# Mutating a minibinder against a blue copper domain protein

The target was a blue (type 1) copper domain-containing protein from a Gammaproteobacteria bacterium.

Target sequence: MKKTTQLLGIFLGAVWLNLAAAGNDVVNVEELDIEYAPDAITLQLGQTLHLVNKDPFFHNSRISVLKADGSEGTVVMKAKKELPNDETDFKFTKTGKYKIRCMVHDGMTAVVTVTK

Starting binder sequence: QSKSPEAKYASFLRMIYRRYRENGGRLDEEDRREMRAMLRWLRRKGLEDEAREMERVMRELLR

Predicted starting complex, target first:
């Protein structure tokens, strides 16, 4: 009982625990007032990052690996034009840290931490 | 790392003037829409001096 509750539930079996875990498969981020909200995101492999442009401005989100020295590495999601109300879904394939950057608005960034 | 509304406006102006210079003194329809959106946003944020400046910039760059 308690071990399952600590981990994901209990004698309730793997099926029930799996259903509870699956109920949180999307992490929402709004693009509003020329910011990502939230601008610090944690998600697990398998979860979908969901970006929604809530601004009247175009946005142009790029996602790259964030290196330990703070520089950006390999691009994992290419920038594309995001019209007002456009939605963008993305799934990460590796754990680590990533930076989201709008290529139109200087300083509009977020950090994503991807865990197992 | 939220910037102030004033800093966001300043960055927008730098981008617009850069595009204007790089495109031979021209702005496209998307730039015009973005300037109008910025003007509305400035008014919503209560940045009235900046809104008046944006209006002047639009008169100069959009003819």
């Amino acid at each position: 009982m308690k071990k399952t509750t600590q981990l994901l539930g209990i004698f309730l079996g793997a099926v029930w625990l799996n259903l509870a875990a699956a109920g949180n498969d999307v992490v929402n981020v709004e693009e509003l007032d020329i910011e990502y909200a939230p601008d610090a995101i944690t998600l697990q492999l398998g979860q979908t990052l969901h970006l929604v442009n809530k601004d009247p401005f175009f946005h142009n989100s790029r996602i790259s690996v964030l290196k330990a020295d703070g520089s950006e590495g390999t691009v994992v999601m290419k920038a594309k034009k995001e019209l007002p109300n456009d939605e963008t879904d993305f799934k990460f394939t590796k754990t680590g840290k990533y930076k989201i950057r709008c290529m139109v608005h200087d300083g509009m960034t977020a950090v994503v931490t991807v865990t197992k | 790392q939220s910037k102030s509304p004033e800093a966001k406006y300043a960055s927008f102006l730098r981008m617009i003037y850069r595009r204007y210079r790089e495109n031979g003194g021209r702005l496209d329809e998307e730039d015009r829409r973005e300037m109008r959106a910025m003007l509305r946003w400035l008014r919503r944020k209560g940045l009235e001096d900046e809104a008046r400046e944006m209006e002047r910039v639009m008169r100069e760059l959009l003819r």

All structures and binding outcomes described here were computed rather than measured.

## Step 1: K8W+E30V

Predicted binding after K8W+E30V was far weaker than for the starting binder, which remained the template. In binder helix 1, Lys8 had touched target Ile34, formed a salt bridge with Glu35 and hydrogen-bonded to the Asp33 backbone. In helix 2, Glu30 had rested against target Phe58 and paired with Lys81. Neither uncharged replacement could form a salt bridge, which may explain why the variant could not be placed reliably.

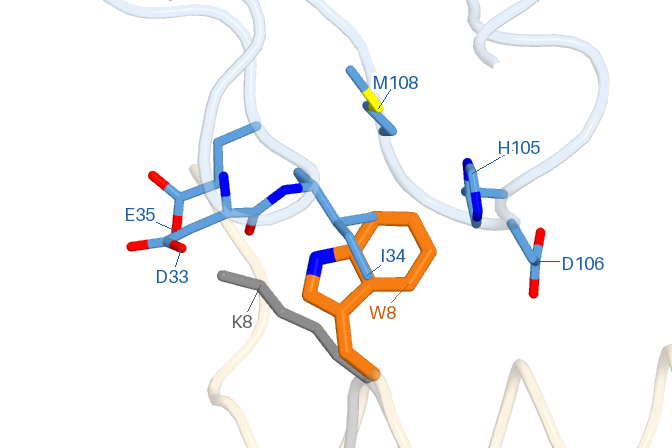
K8W laid onto the template's pose near target Asp33, Ile34 and Glu35, with the old side chain gray, the new one orange and target residues blue. Dashes in these pictures mark polar contacts in a single prediction; only those that persist from model to model count as bonds in the text.

## Step 2: K3M+M15F+D28S

Mutant K3M+M15F+D28S showed enhanced predicted binding and became the template. Binder loop residue Lys3 had hydrogen-bonded to the backbone of target Asp106, whereas Met3 lay against target Gly107 and Met108. Binder Phe15 kept methionine's contact with target Val104 and also reached Phe58, while loop position 28 made no lasting contact. Broader nonpolar packing plausibly helped, although no single mutation could be credited.

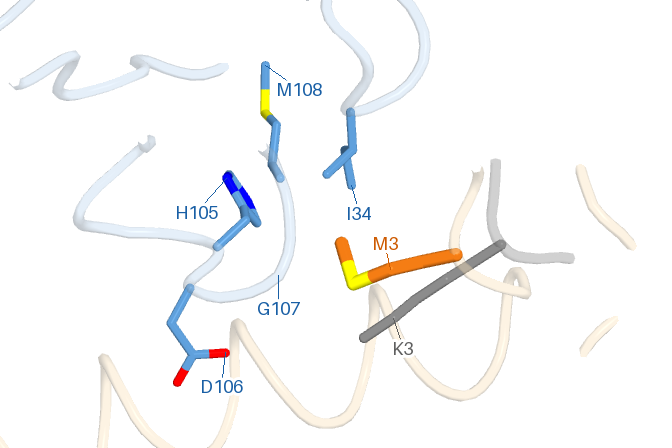
K3M beside target Asp106, Gly107 and Met108.

## Step 3: M3S+R14H+K45R

In terms of predicted binding, M3S+R14H+K45R was a large setback from the template. No dependable complex emerged. Serine was probably too small to replace binder Met3 against target Gly107 and Met108, and the shorter, mostly neutral histidine was unlikely to keep Arg14's salt bridge to target Asp106. Arginine retained the charge with which binder Lys45 had paired with target Asp33.

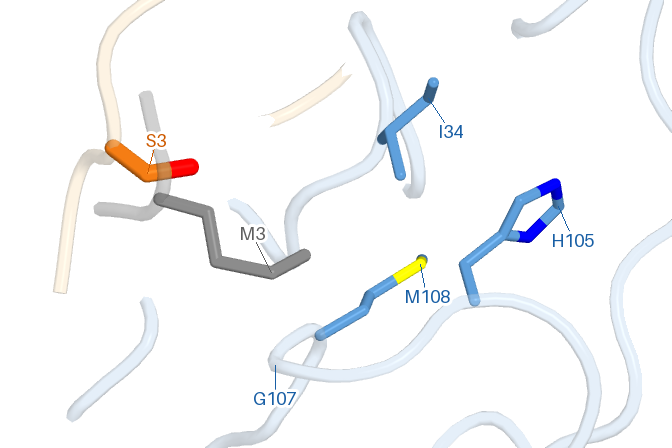
M3S beside target Gly107 and Met108.

## Step 4: A37L+R63Q

The A37L+R63Q variant was predicted to bind more strongly and became the template. In binder helix 2, Leu37 touched target Phe57 as alanine had, and its larger nonpolar side chain may have covered the ring better. The binder's terminal residue 63 had no persistent contact in either form, but its contribution was not tested separately.

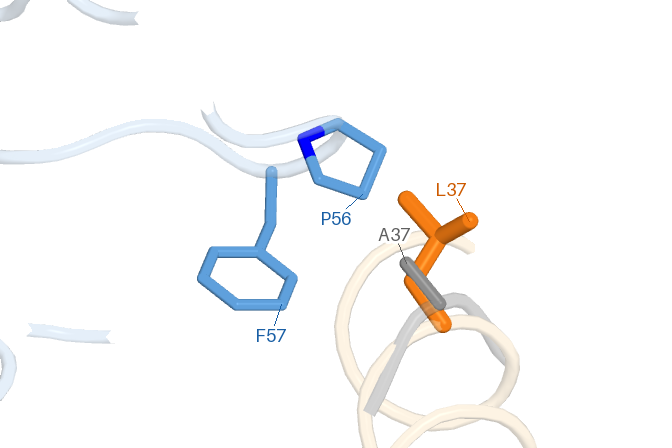
A37L beside target Pro56 and Phe57.

## Step 5: A7E+Y9R

With A7E+Y9R, the binder's computed affinity rose, and both mutations were kept. Neither helix 1 position engaged the target before or after. Elsewhere, binder Phe12 gained contact with target His105 and binder Met38 with target Ile34, while binder Lys8 lost a salt bridge to target Asp33. The benefit may therefore have been indirect.

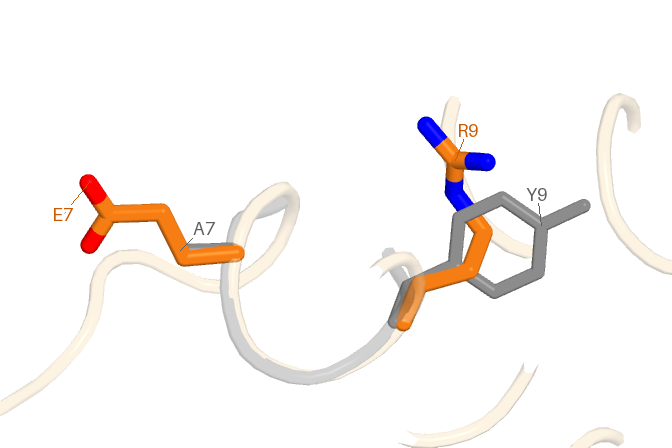
A7E+Y9R, with no target residue close enough to be drawn.

## Step 6: K8V+F15L+E34L

The K8V+F15L+E34L variant, put simply, bound far worse in the prediction and had no reliable placement. Valine could not reproduce binder Lys8's polar bonds to target Asp33 and Glu35, and leucine replaced the ring facing target Val104. Binder Glu34 had lain against target Phe57 and Phe58 while hydrogen-bonding to the Phe58 backbone, a bond that a leucine side chain could not supply.

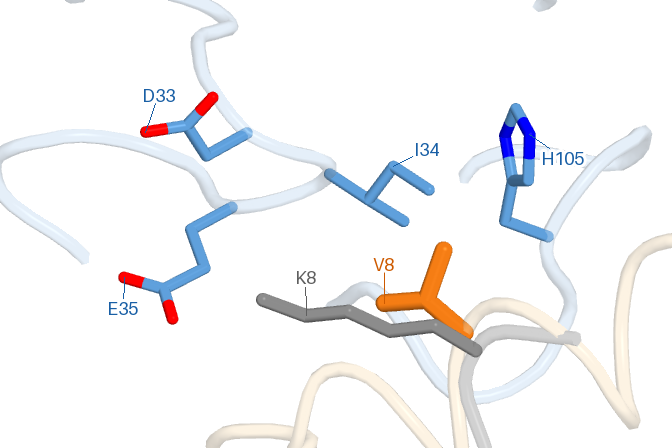
K8V laid onto the template's pose near target Asp33, Ile34 and Glu35.

## Step 7: E48L+E50Q

Predicted binding after E48L+E50Q was about the same, so the template was unchanged. Both positions lay in binder helix 3 and made no lasting target contact with either side chain. A new hydrogen bond from binder Gln1 to target Thr109 brought no evident advantage.

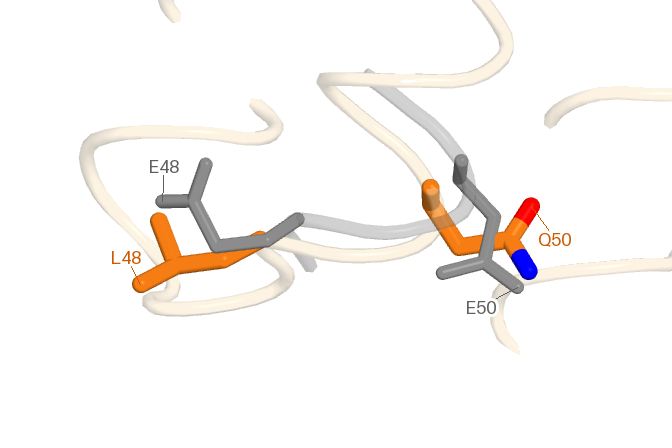
E48L+E50Q, with no target residue near enough to show.

## Step 8: M3E+E34L

Mutant M3E+E34L showed greatly diminished predicted binding, and its position on the target was uncertain. Glutamate put a charge where binder Met3 had met target Gly107 and Met108. Leucine again removed the carboxylate of binder Glu34, which had bonded to the backbone of target Phe58. Either change, or both, could have been responsible.

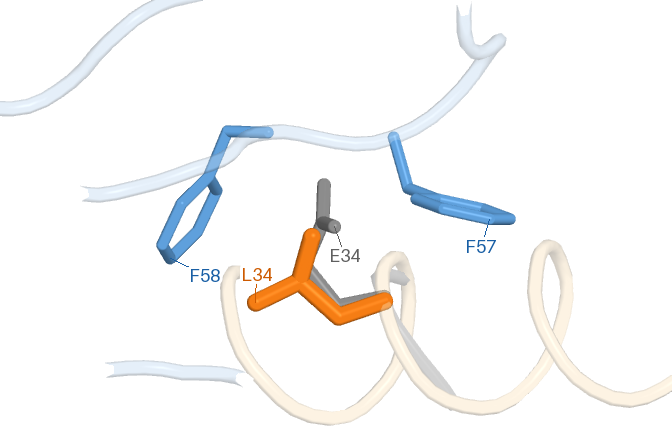
E34L laid onto the template's pose beside target Phe57 and Phe58.

## Step 9: F15M+S28D

In modelled binding, F15M+S28D, which restored two starting residues, fell far behind the template. Binder Met15 still touched target Val104, and position 28 remained out of contact. Despite gains elsewhere, binder Phe12 lost target Val104 and binder Trp41 lost target Ile34. The rigid Phe15 ring may have supported the surrounding packing, though an effect of Asp28 could not be excluded.

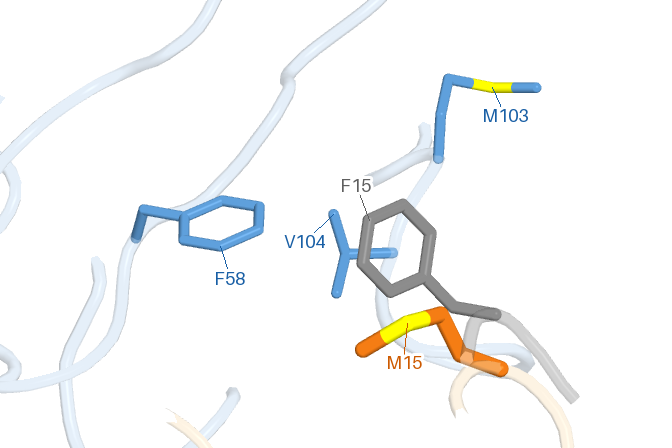
F15M beside target Phe58, Met103 and Val104.

## Step 10: L37F+M38L+R44K

The L37F+M38L+R44K variant was expected to bind much less strongly. In binder helix 2, Phe37 reached target Pro56 as well as Phe57, while Lys44 lost arginine's marginal contact with Pro56. Binder Met38 had met target Ile34 and Phe57, but Leu38 only grazed Phe57. Branched leucine perhaps fitted less well than the longer, flexible methionine.

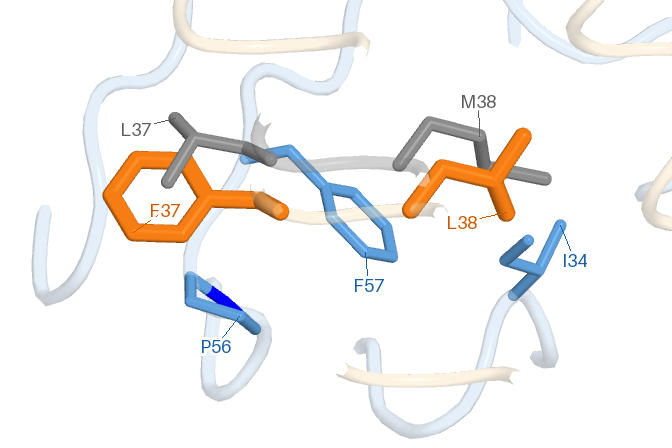
L37F+M38L beside target Ile34, Pro56 and Phe57.

## Step 11: E6R+L13V+E48L

When the binder carried E6R+L13V+E48L, its predicted affinity rose, and this variant became the template. None of these positions in helices 1 and 3 held a target contact before or after, and binder Met38 lost its contact with target Ile34. The contacts did not explain the gain.

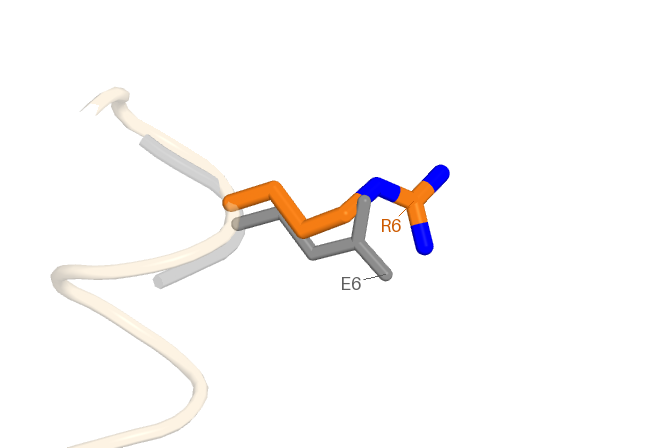
E6R, with no target residue within drawing distance.

## Step 12: M3V+E30W+M38R

For M3V+E30W+M38R, the prediction was much poorer binding. Binder Val3 kept target Gly107 but lost Met108. Binder Trp30 lay against target Lys81 and Leu83, giving up the salt bridge and the Phe58 contact. Binder Arg38 still touched target Phe57 and added hydrogen bonds to His105 and the Phe58 backbone, while binder Glu34 lost its contact with Phe57. The new bonds apparently did not offset the losses.

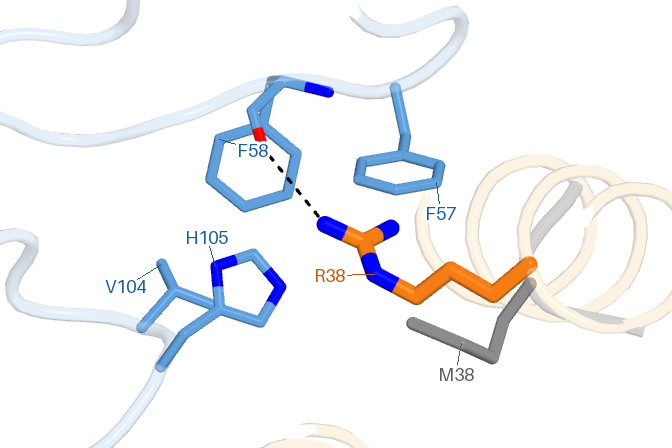
M38R near target Phe57, Phe58 and His105, with the old binder laid onto the new pose.

## Step 13: K8N+R18I+W41Y

Computed binding after K8N+R18I+W41Y was far weaker, with no trustworthy arrangement of the complex. Asparagine lacked binder Lys8's charge for target Glu35, and isoleucine could not replace Arg18's hydrogen bond to the backbone of target Met103. Binder Trp41 had hydrogen-bonded to target Asp33 while covering Ile34 and Phe57, a span that the smaller tyrosine may have failed to match.

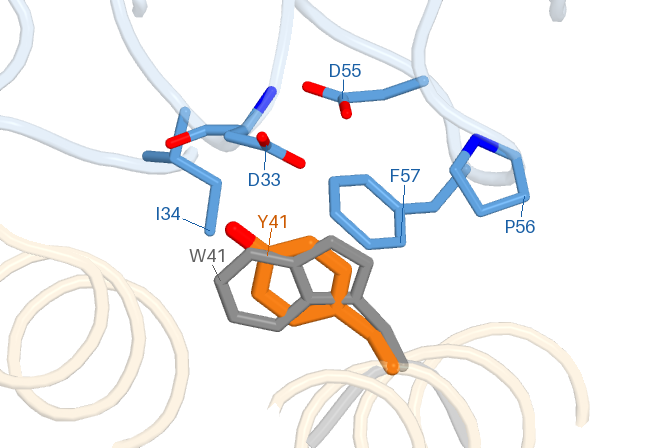
W41Y laid onto the template's pose near target Asp33, Ile34 and Phe57.

## Step 14: S11A+E34P+L48R

Mutant S11A+E34P+L48R had sharply diminished predicted binding and could not be positioned with confidence. Binder Ser11 had touched target His105, whereas Leu48 had no regular target partner. Proline removed the hydrogen-bonding side chain of binder Glu34 and may also have distorted helix 2.

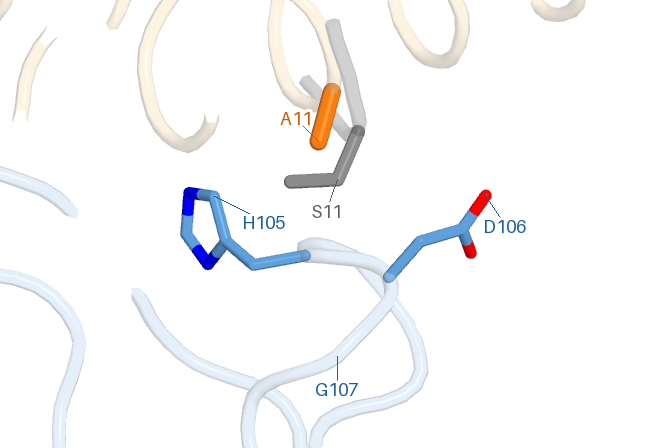
S11A beside target His105, Asp106 and Gly107.

## Step 15: S11E+E34M+M54L

In terms of predicted binding, S11E+E34M+M54L was a large loss relative to the template. The complex was again poorly defined. Methionine, like leucine and proline, lacked binder Glu34's carboxylate for the backbone of target Phe58. Binder Glu11 may have crowded target His105 or repelled Asp106, while binder Met54 in helix 3 had made no lasting target contact.

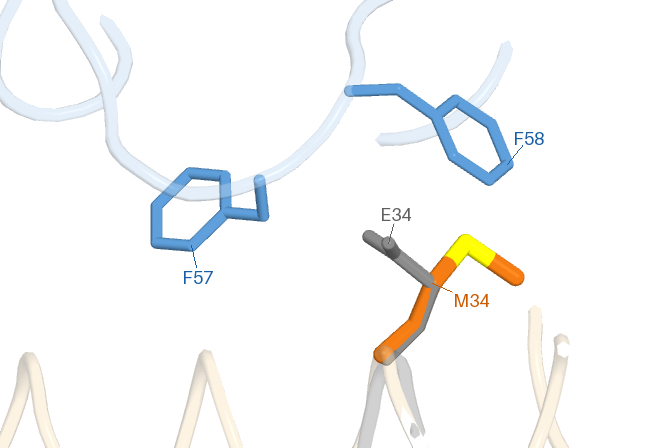
E34M laid onto the template's pose beside target Phe57 and Phe58.

## Step 16: F15L+K45R

The F15L+K45R variant was predicted to bind far less strongly. Binder Arg45 preserved the salt bridge to target Asp33, while binder Leu15 kept target Val104 but lost Phe58. Although other contacts appeared, binder Met3, Ser11 and Phe12 lost target Met108, His105 and Val104, respectively. Together with steps 6 and 9, this suggested that an aromatic ring suited position 15, although a cost from K45R remained possible.

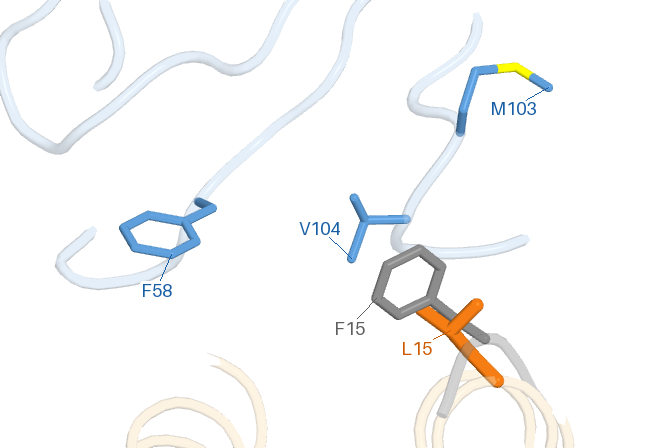
F15L beside target Phe58, Met103 and Val104.

## The final design

The best design was the template from step 11, with far better predicted binding than the start. It carried K3M+E6R+A7E+Y9R+L13V+M15F+D28S+A37L+E48L+R63Q.

Final binder sequence: QSMSPREKRASFVRFIYRRYRENGGRLSEEDRREMRLMLRWLRRKGLLDEAREMERVMRELLQ

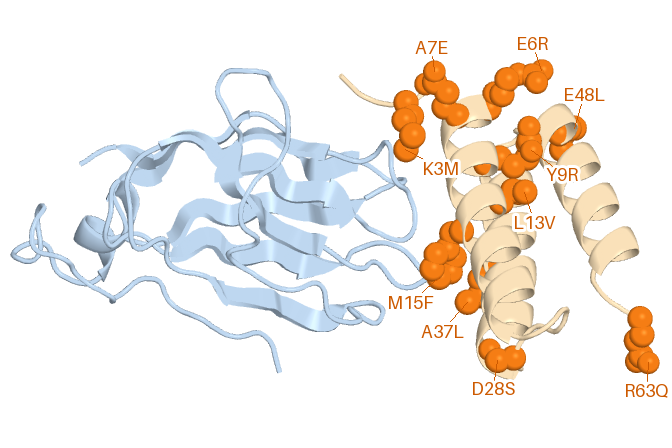
The final complex, with the target pale blue, the binder pale orange and side chains that differ from the start as orange spheres.

## What the target wanted from a binder

Because mutations always came in groups, preferences at single positions remained inferences. The predictions favored nonpolar coverage of the target's loops: binder Met3 against target Gly107 and Met108, aromatic binder Phe12 and Phe15 around target Val104, and binder Leu37, Met38 and Trp41 over target Phe57. The binder's small Ser11 fitted beside target His105.

Around this packing, they favored matched polar partners. The binder's positive Lys8, Arg14 and Lys45 paired with target Glu35, Asp106 and Asp33, respectively, and its negative Glu30 with target Lys81. Binder Arg18 and Glu34 hydrogen-bonded to the target backbone at Met103 and Phe58, and binder Trp41 to target Asp33.

The predictions disfavored variants that removed the binder's charges at positions 8, 30 or 34, lost the ring at 15, or replaced Met3 or Met38. They favored keeping the salt bridges to target Glu35 and Lys81 while extending nonpolar contact nearby.